The target was an RNA-binding protein from an unclassified member of the Chloroflexota, or possibly one domain of it, with the sequence: MRPLAEVLRGTLEALGITRDVARAGAVQAWPSVARACIGAEDAARTRALRVDGDTLIVAVPSPVLAQELRLRSEDLRAELFRLAPESSVRAVRFVPR

Its binding site was largely helical and combined charged and hydrophobic side chains. The starting binder was a 113-residue nanobody: DVQLQASGGGSVQAGGSLRLSCVASQNISDFYLMGWYRQVPGSQRERVALIAPVNGDYAGSVEGRFTISRDNAKNSIYLQMNNLKPEDSAVYYCRAHQSVDYWGQGTQVTVSS

In silico complex, binder last:
Amino acid sequence: MRPLAEVLRGTLEALGITRDVARAGAVQAWPSVARACIGAEDAARTRALRVDGDTLIVAVPSPVLAQELRLRSEDLRAELFRLAPESSVRAVRFVPR
Amino acid sequence: DVQLQASGGGSVQAGGSLRLSCVASQNISDFYLMGWYRQVPGSQRERVALIAPVNGDYAGSVEGRFTISRDNAKNSIYLQMNNLKPEDSAVYYCRAHQSVDYWGQGTQVTVSS
């Protein structure tokens, strides 16, 4: 029987890698999510930055466009789940840039 | 139930101007976002301009040529369209958002070369 500490360390390391891959998948899916929900021109004015906790952080320089995206939060989350189902993302937050 | 009435469309030669109006059946201060969209037959409706109480945002193809504005006293938003081009020809729809979207019936803009 392997020491419990060694088995636990390997499992925790594998889970950390899987979470990092899933979070990167959410960031990479964002352009397709945005295009599906607000069209290609407006989607190009956004950029996914990172995942913080369960929240995808997206840069949107226009406050008005950011507010339009907030109104579409349910559609955005649904499409993100469709394209990146293994991510833990449950919300999207919009920041200036 | 909210009703939006769009008007001000018509025919104009390239380089001309038109002003669209959208009158709401209730105070437009109740809507944070309002805007104008346009559609040609066979295509999806595309965003032209959005307006919040202070700021507007425009599609790149109309930036500098079109201006959206609100007049709360008249329960209206407007779209001033200058330097019109044939590719601006479409049916223009106004939109207001409060929990759901409300749409006007549309007004036709035709720009001839």

Residues are numbered sequentially along each chain, without an antibody numbering scheme. The site comprised target residues E41, D42, R45, V64, Q67, E68, L71 and R72 in helices, and S62 in a loop. All three nanobody CDRs took part, while in its framework R47 formed a salt bridge with target D42 and G60 made a backbone hydrogen bond to target E41. Every structure and binding outcome described here was computed rather than measured.

The first candidate combined G56I and D57T in CDR2. G56 had only grazed target V64, whereas D57 had rested against that valine, formed a salt bridge with target R45 and hydrogen-bonded to target S62. Relative to the starting design, the pair weakened the predicted association and was dropped. The variant could not be placed reliably on the target. Loss of the salt bridge was a plausible cause, although the bulk of isoleucine may also have mattered.

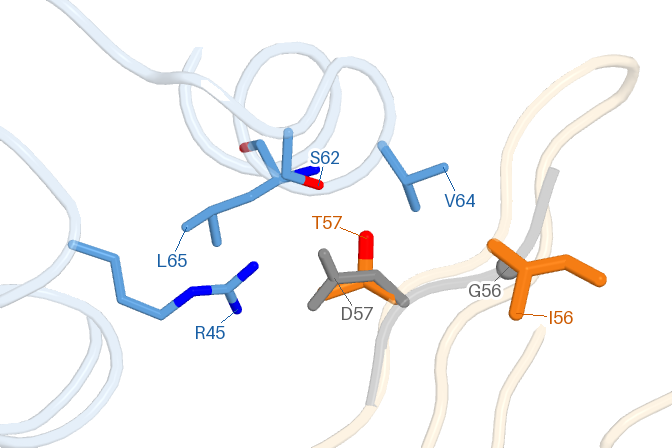
G56I and D57T laid onto the earlier pose near target R45, S62, V64 and L65, with old side chains gray, new ones orange and target residues blue. Dashes in these pictures mark polar contacts in a single prediction; the description keeps to bonds found in a majority of the models.

The next candidate made the single mutation G56A, at the same glycine beside target V64. This was likely an improvement, and it became the best design so far. Alanine made equally marginal contact with the valine, so the contacts did not explain the gain. It may have steadied the loop by restricting backbone freedom.

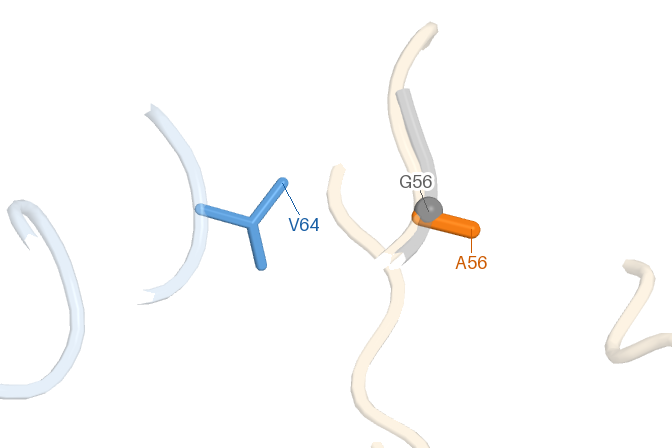
G56A beside target V64.

On that background, A56I was paired with R95K. A56 lay at the edge of target V64, and R95 in CDR3 formed a salt bridge with target E68 while lying near target R72. The combination was predicted to be highly unfavorable for binding and was set aside, with no dependable bound arrangement emerging. Lysine keeps the charge but lacks the reach and hydrogen-bonding geometry of arginine, which may have mattered, though its effect could not be separated from that of A56I.

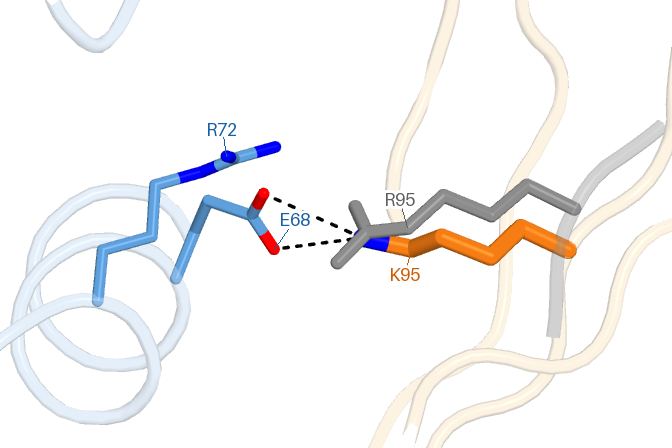
R95K with target E68 and R72.

H97W replaced the CDR3 histidine that lay against target L71. Compared with the best design so far, it weakened the modelled association and was not kept. Tryptophan still met the leucine but found no new partner, suggesting that a larger ring had little to offer here.

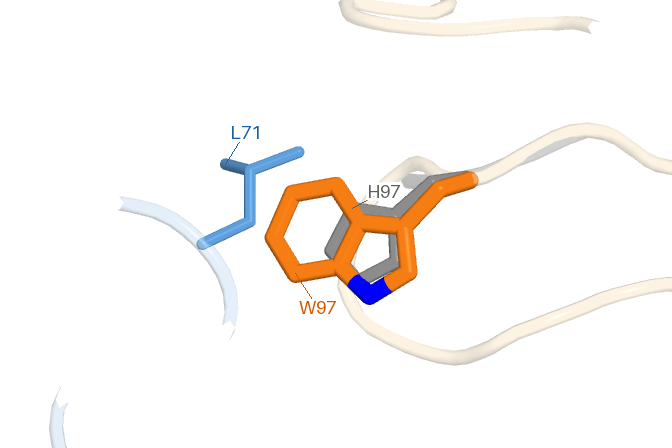
H97W beside target L71.

A52K and A56V together altered two CDR2 alanines, each in faint contact with target V64. The pair was likely a major setback and was discarded. Its position on the target was uncertain, but larger side chains may have crowded the valine, and lysine would also have brought a charge toward a hydrophobic surface.

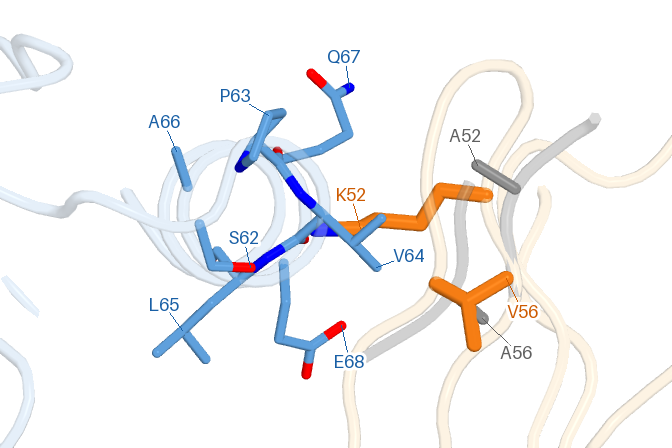
A52K and A56V laid onto the earlier pose, with target residues S62 through E68.

H97Y put a different aromatic residue in place of the histidine facing target L71. It was computed to be unfavorable for binding, and histidine stayed. No trustworthy complex was obtained, although the result agreed with the idea that larger rings suited this position poorly.

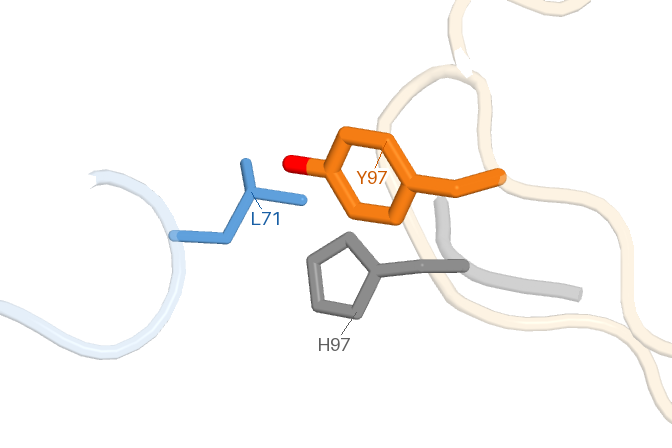
H97Y beside target L71.

D57P and Y58H were then introduced together. D57 engaged target R45, S62 and V64, with the like-charged target D42 nearby, while Y58 only brushed R45. The mutations greatly weakened the predicted association and were rejected. The binding mode was unresolved. Proline would remove the carboxylate and constrain the backbone, either of which could have been costly, but a contribution from Y58H was not excluded.

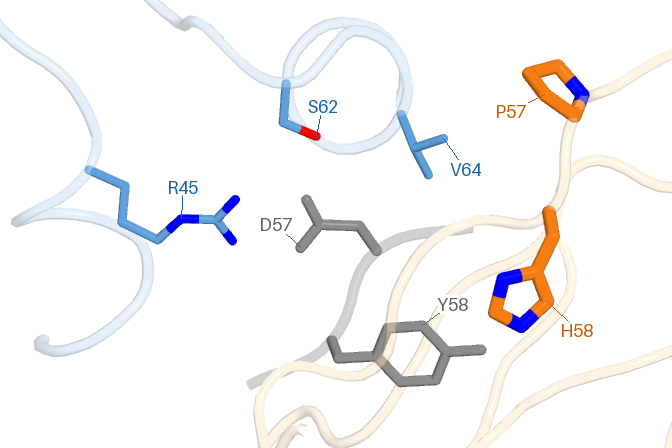
D57P and Y58H laid onto the earlier pose near target R45, S62 and V64.

N55I changed a CDR2 asparagine that rested on target V64. It was likely a setback and was not retained. Although isoleucine might seem a natural partner for valine, the variant had no well-defined placement. One possibility was that the loop needed a backbone conformation more accessible to asparagine than to a β-branched residue.

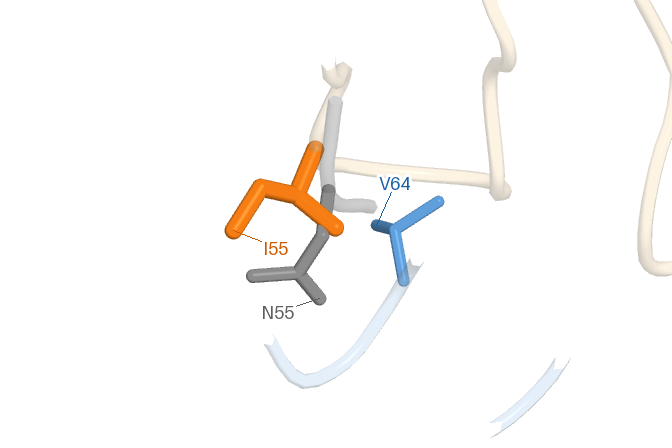
N55I beside target V64.

In CDR1, Y32I replaced a tyrosine that leaned against target Q67. The mutation was predicted to be favorable for binding and joined G56A in the best design so far. Isoleucine kept the glutamine contact and also reached target L71, so added aliphatic packing was a reasonable explanation.

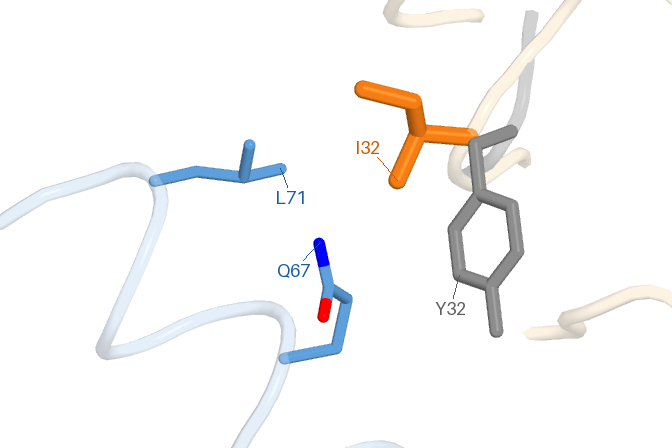
Y32I with target Q67 and L71.

The following candidate combined I32K with I51L. I32 contacted target Q67 and L71, and I51 in CDR2 scarcely reached target V64. Together the mutations strengthened the modelled association, and both were carried forward. K32 retained only the leucine contact, presumably through its aliphatic stem. Elsewhere, binder A52 settled against target V64, while binder L33 lost contact with target Q67. A small rearrangement of CDR2 may have helped, but neither mutation could be credited alone.

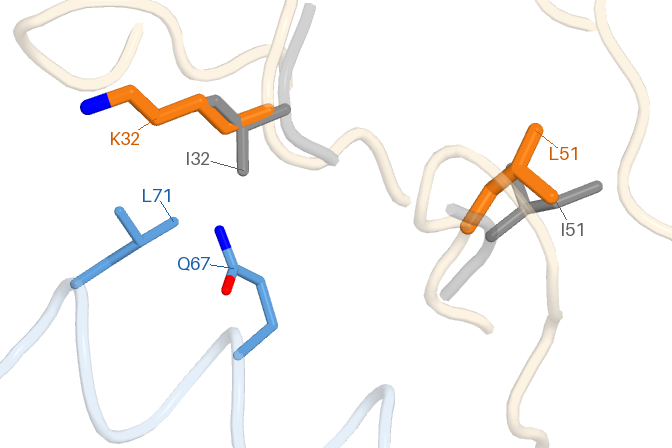
I32K and I51L, shown with target Q67 and L71.

L33M was next paired with P53D. L33 in CDR1 lay against target E68 and L71, whereas P53 in CDR2 had no persistent target contact. The pair was likely an improvement and entered the best design so far. Methionine spanned target V64, Q67, E68 and L71, and D53 remained without a steady partner. The wider coverage of a long, flexible side chain offered an explanation, although an indirect effect of P53D remained possible.

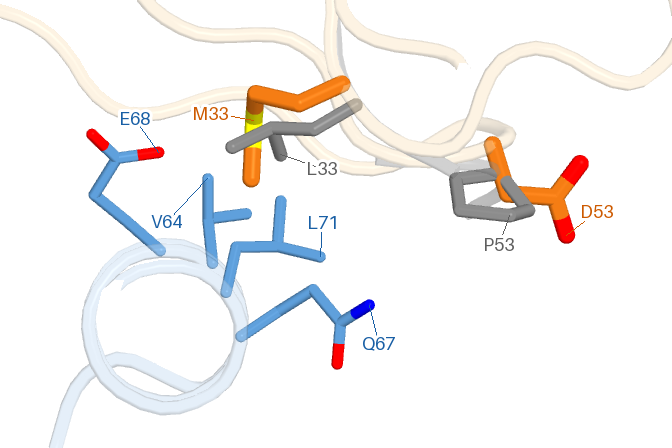
L33M and P53D, shown with target V64, Q67, E68 and L71.

Another candidate joined A56T, at the margin of target V64, with H97Y, opposite target L71. The combination was expected to be unfavorable for binding and was dropped. Both new residues kept their predecessors' contacts, but binder K32 parted from target L71 and binder L50 from target E68. The larger side chains may therefore have disturbed the seating of their neighbors.

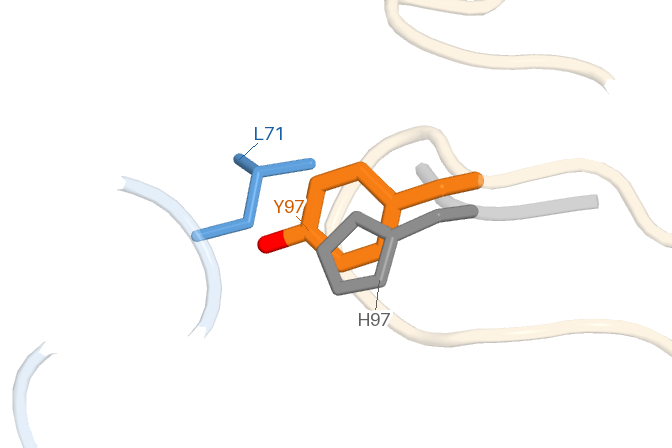
H97Y in the double mutant, beside target L71.

M33N and N55L exchanged the methionine lying across target V64, Q67, E68 and L71 and an asparagine that by then only skimmed V64. They weakened the predicted association and were not adopted. N33 hydrogen-bonded to target E68 and still met L71, while L55 contacted target P63. These new interactions apparently did not make up for the lost packing against V64 and Q67, though N55L may have carried its own cost.

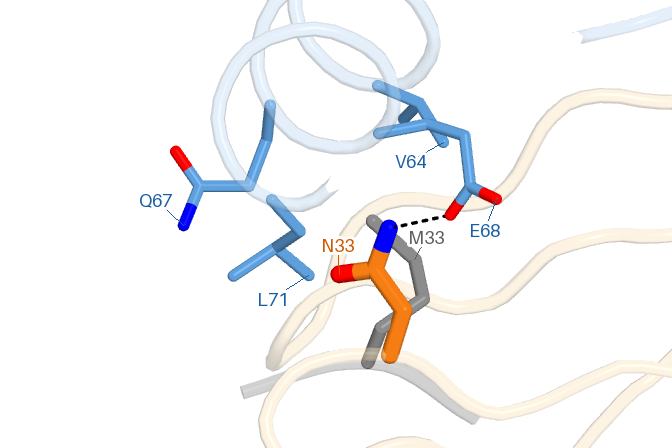
M33N with target V64, Q67, E68 and L71.

H97M substituted a flexible, nonpolar chain for the histidine next to target L71. It was likely a large setback, and histidine was again retained. Methionine preserved the leucine contact, so the contacts did not account for the loss. Taken with the tryptophan and tyrosine variants, this suggested that the compact shape or polarity of the imidazole ring mattered.

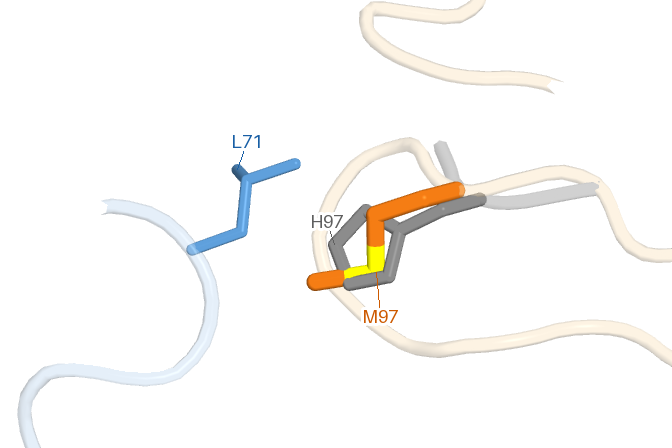
H97M beside target L71.

D57Q changed only the aspartate that paired with target R45, contacted target S62 and V64, and sat near target D42. It was computed to be unfavorable for binding and was set aside. Glutamine kept the S62 and V64 interactions and turned the like-charge approach to D42 into a hydrogen bond, but it lost the salt bridge. Pairing with R45 thus seemed worth more than relief of the nearby repulsion.

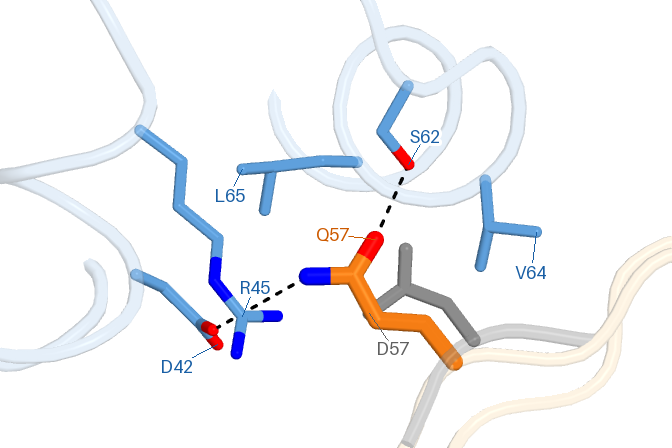
D57Q with target D42, R45, S62, V64 and L65.

M33L was then combined with L50F. M33 covered target V64, Q67, E68 and L71, and L50 in CDR2 shared V64 and E68. The pair did not appreciably alter the predicted association, so the best design so far stood. L33 no longer reached the valine, F50 kept its predecessor's partners, and binder A52 gained contact with target Q67. Either both changes were tolerated or their effects cancelled.

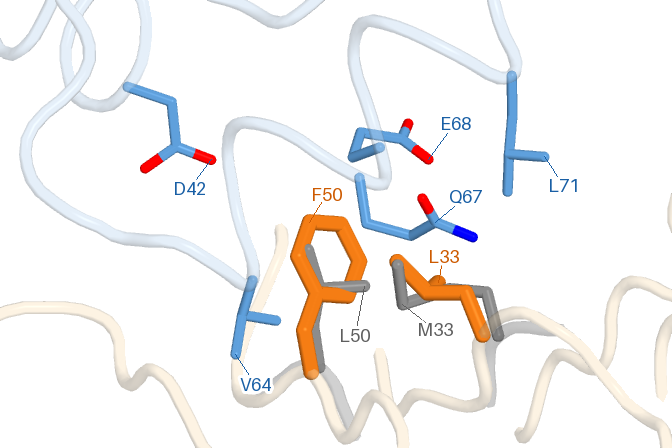
M33L and L50F with target D42, V64, Q67, E68 and L71.

M33V and D57N shortened that same methionine and neutralized the aspartate bonded to target R45 and S62. This was likely a severe setback, and neither was kept. V33 met only target Q67 and L71. N57 stayed against target V64 but lost S62, and held R45 by a hydrogen bond instead of a salt bridge. Binder A52 gained contact with target Q67, and binder Y58 a backbone hydrogen bond to target R45, yet reduced packing and lost charge pairing probably outweighed these additions.

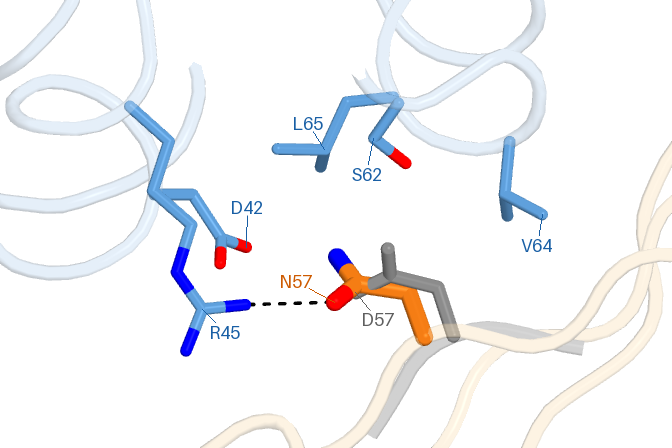
D57N with target D42, R45, S62, V64 and L65.

L50K introduced a charge where leucine had rested against target V64 and E68. It was predicted to be strongly unfavorable for binding and was rejected. Lysine kept those contacts and formed salt bridges with target D42 and E68, and binder R47 gained one with target E41. The contacts alone therefore did not explain the result. The cost of stripping water from a partly buried charge may have exceeded what the ion pairs returned.

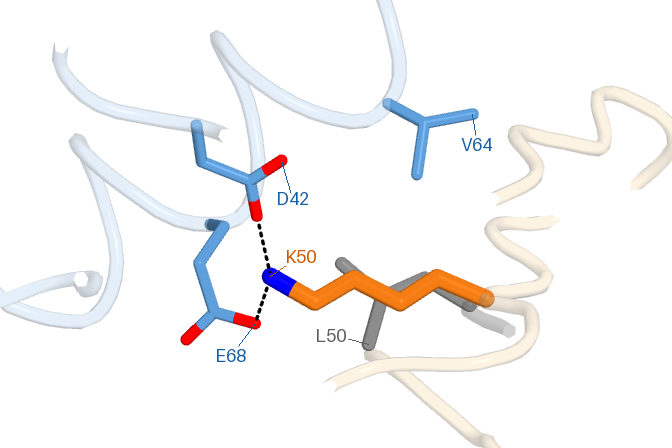
L50K with target D42, V64 and E68.

K32I restored isoleucine in place of the lysine lying against target L71. Relative to the best design so far, it left the modelled association essentially unchanged, and lysine remained. Isoleucine contacted both target Q67 and L71, suggesting that either residue supplied enough aliphatic surface for the leucine. This also hinted that I51L contributed to the earlier paired gain, although the background had since changed.

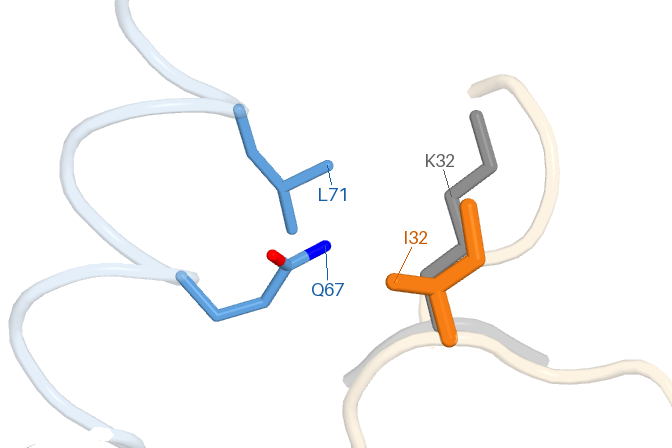
K32I with target Q67 and L71.

The best design overall carried Y32K, L33M, I51L, P53D and G56A. It had a confidently modelled interface and ranked far above the start in predicted binding. Its sequence was: DVQLQASGGGSVQAGGSLRLSCVASQNISDFKMMGWYRQVPGSQRERVALLADVNADYAGSVEGRFTISRDNAKNSIYLQMNNLKPEDSAVYYCRAHQSVDYWGQGTQVTVSS

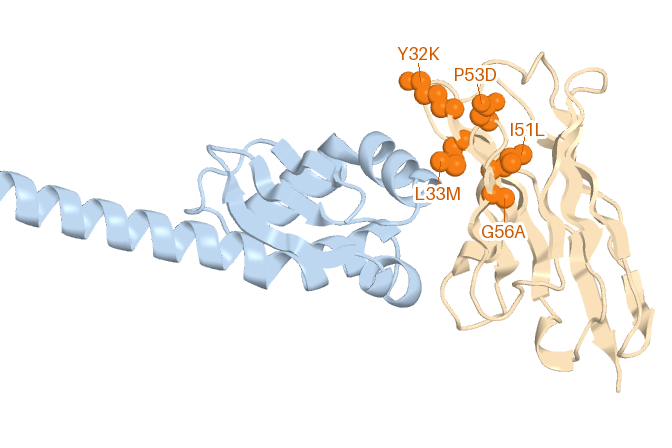
The whole final complex, with the target pale blue, the binder pale orange and side chains that differ from the start as orange spheres.

Overall, the predictions favored a binder that covered target V64 and L71 with nonpolar surface and paired with the surrounding charges. Binder D57 faced target R45 and S62, binder R95 paired with target E68, and the framework residues R47 and G60, which were never varied, engaged target D42 and E41. The evidence for a carboxylate at position 57 was firmer than that for arginine at 95, which was changed only in a double mutant.

For packing, the predictions favored isoleucine or lysine at binder position 32, methionine at 33, a hydrophobic residue at 50 and histidine at 97. Leucine at 33 served about as well when accompanied by phenylalanine at 50. Beside target V64, they favored alanine at binder positions 52 and 56 and asparagine at 55, although larger residues at 52 and 56 were examined only in combination. They disfavored lysine at 50, neutral replacements at 57, every substitute tried at 97, and the pairs that placed asparagine or valine at 33. Extra hydrogen bonds or salt bridges were no assurance of better predicted binding when they replaced a well-matched side chain.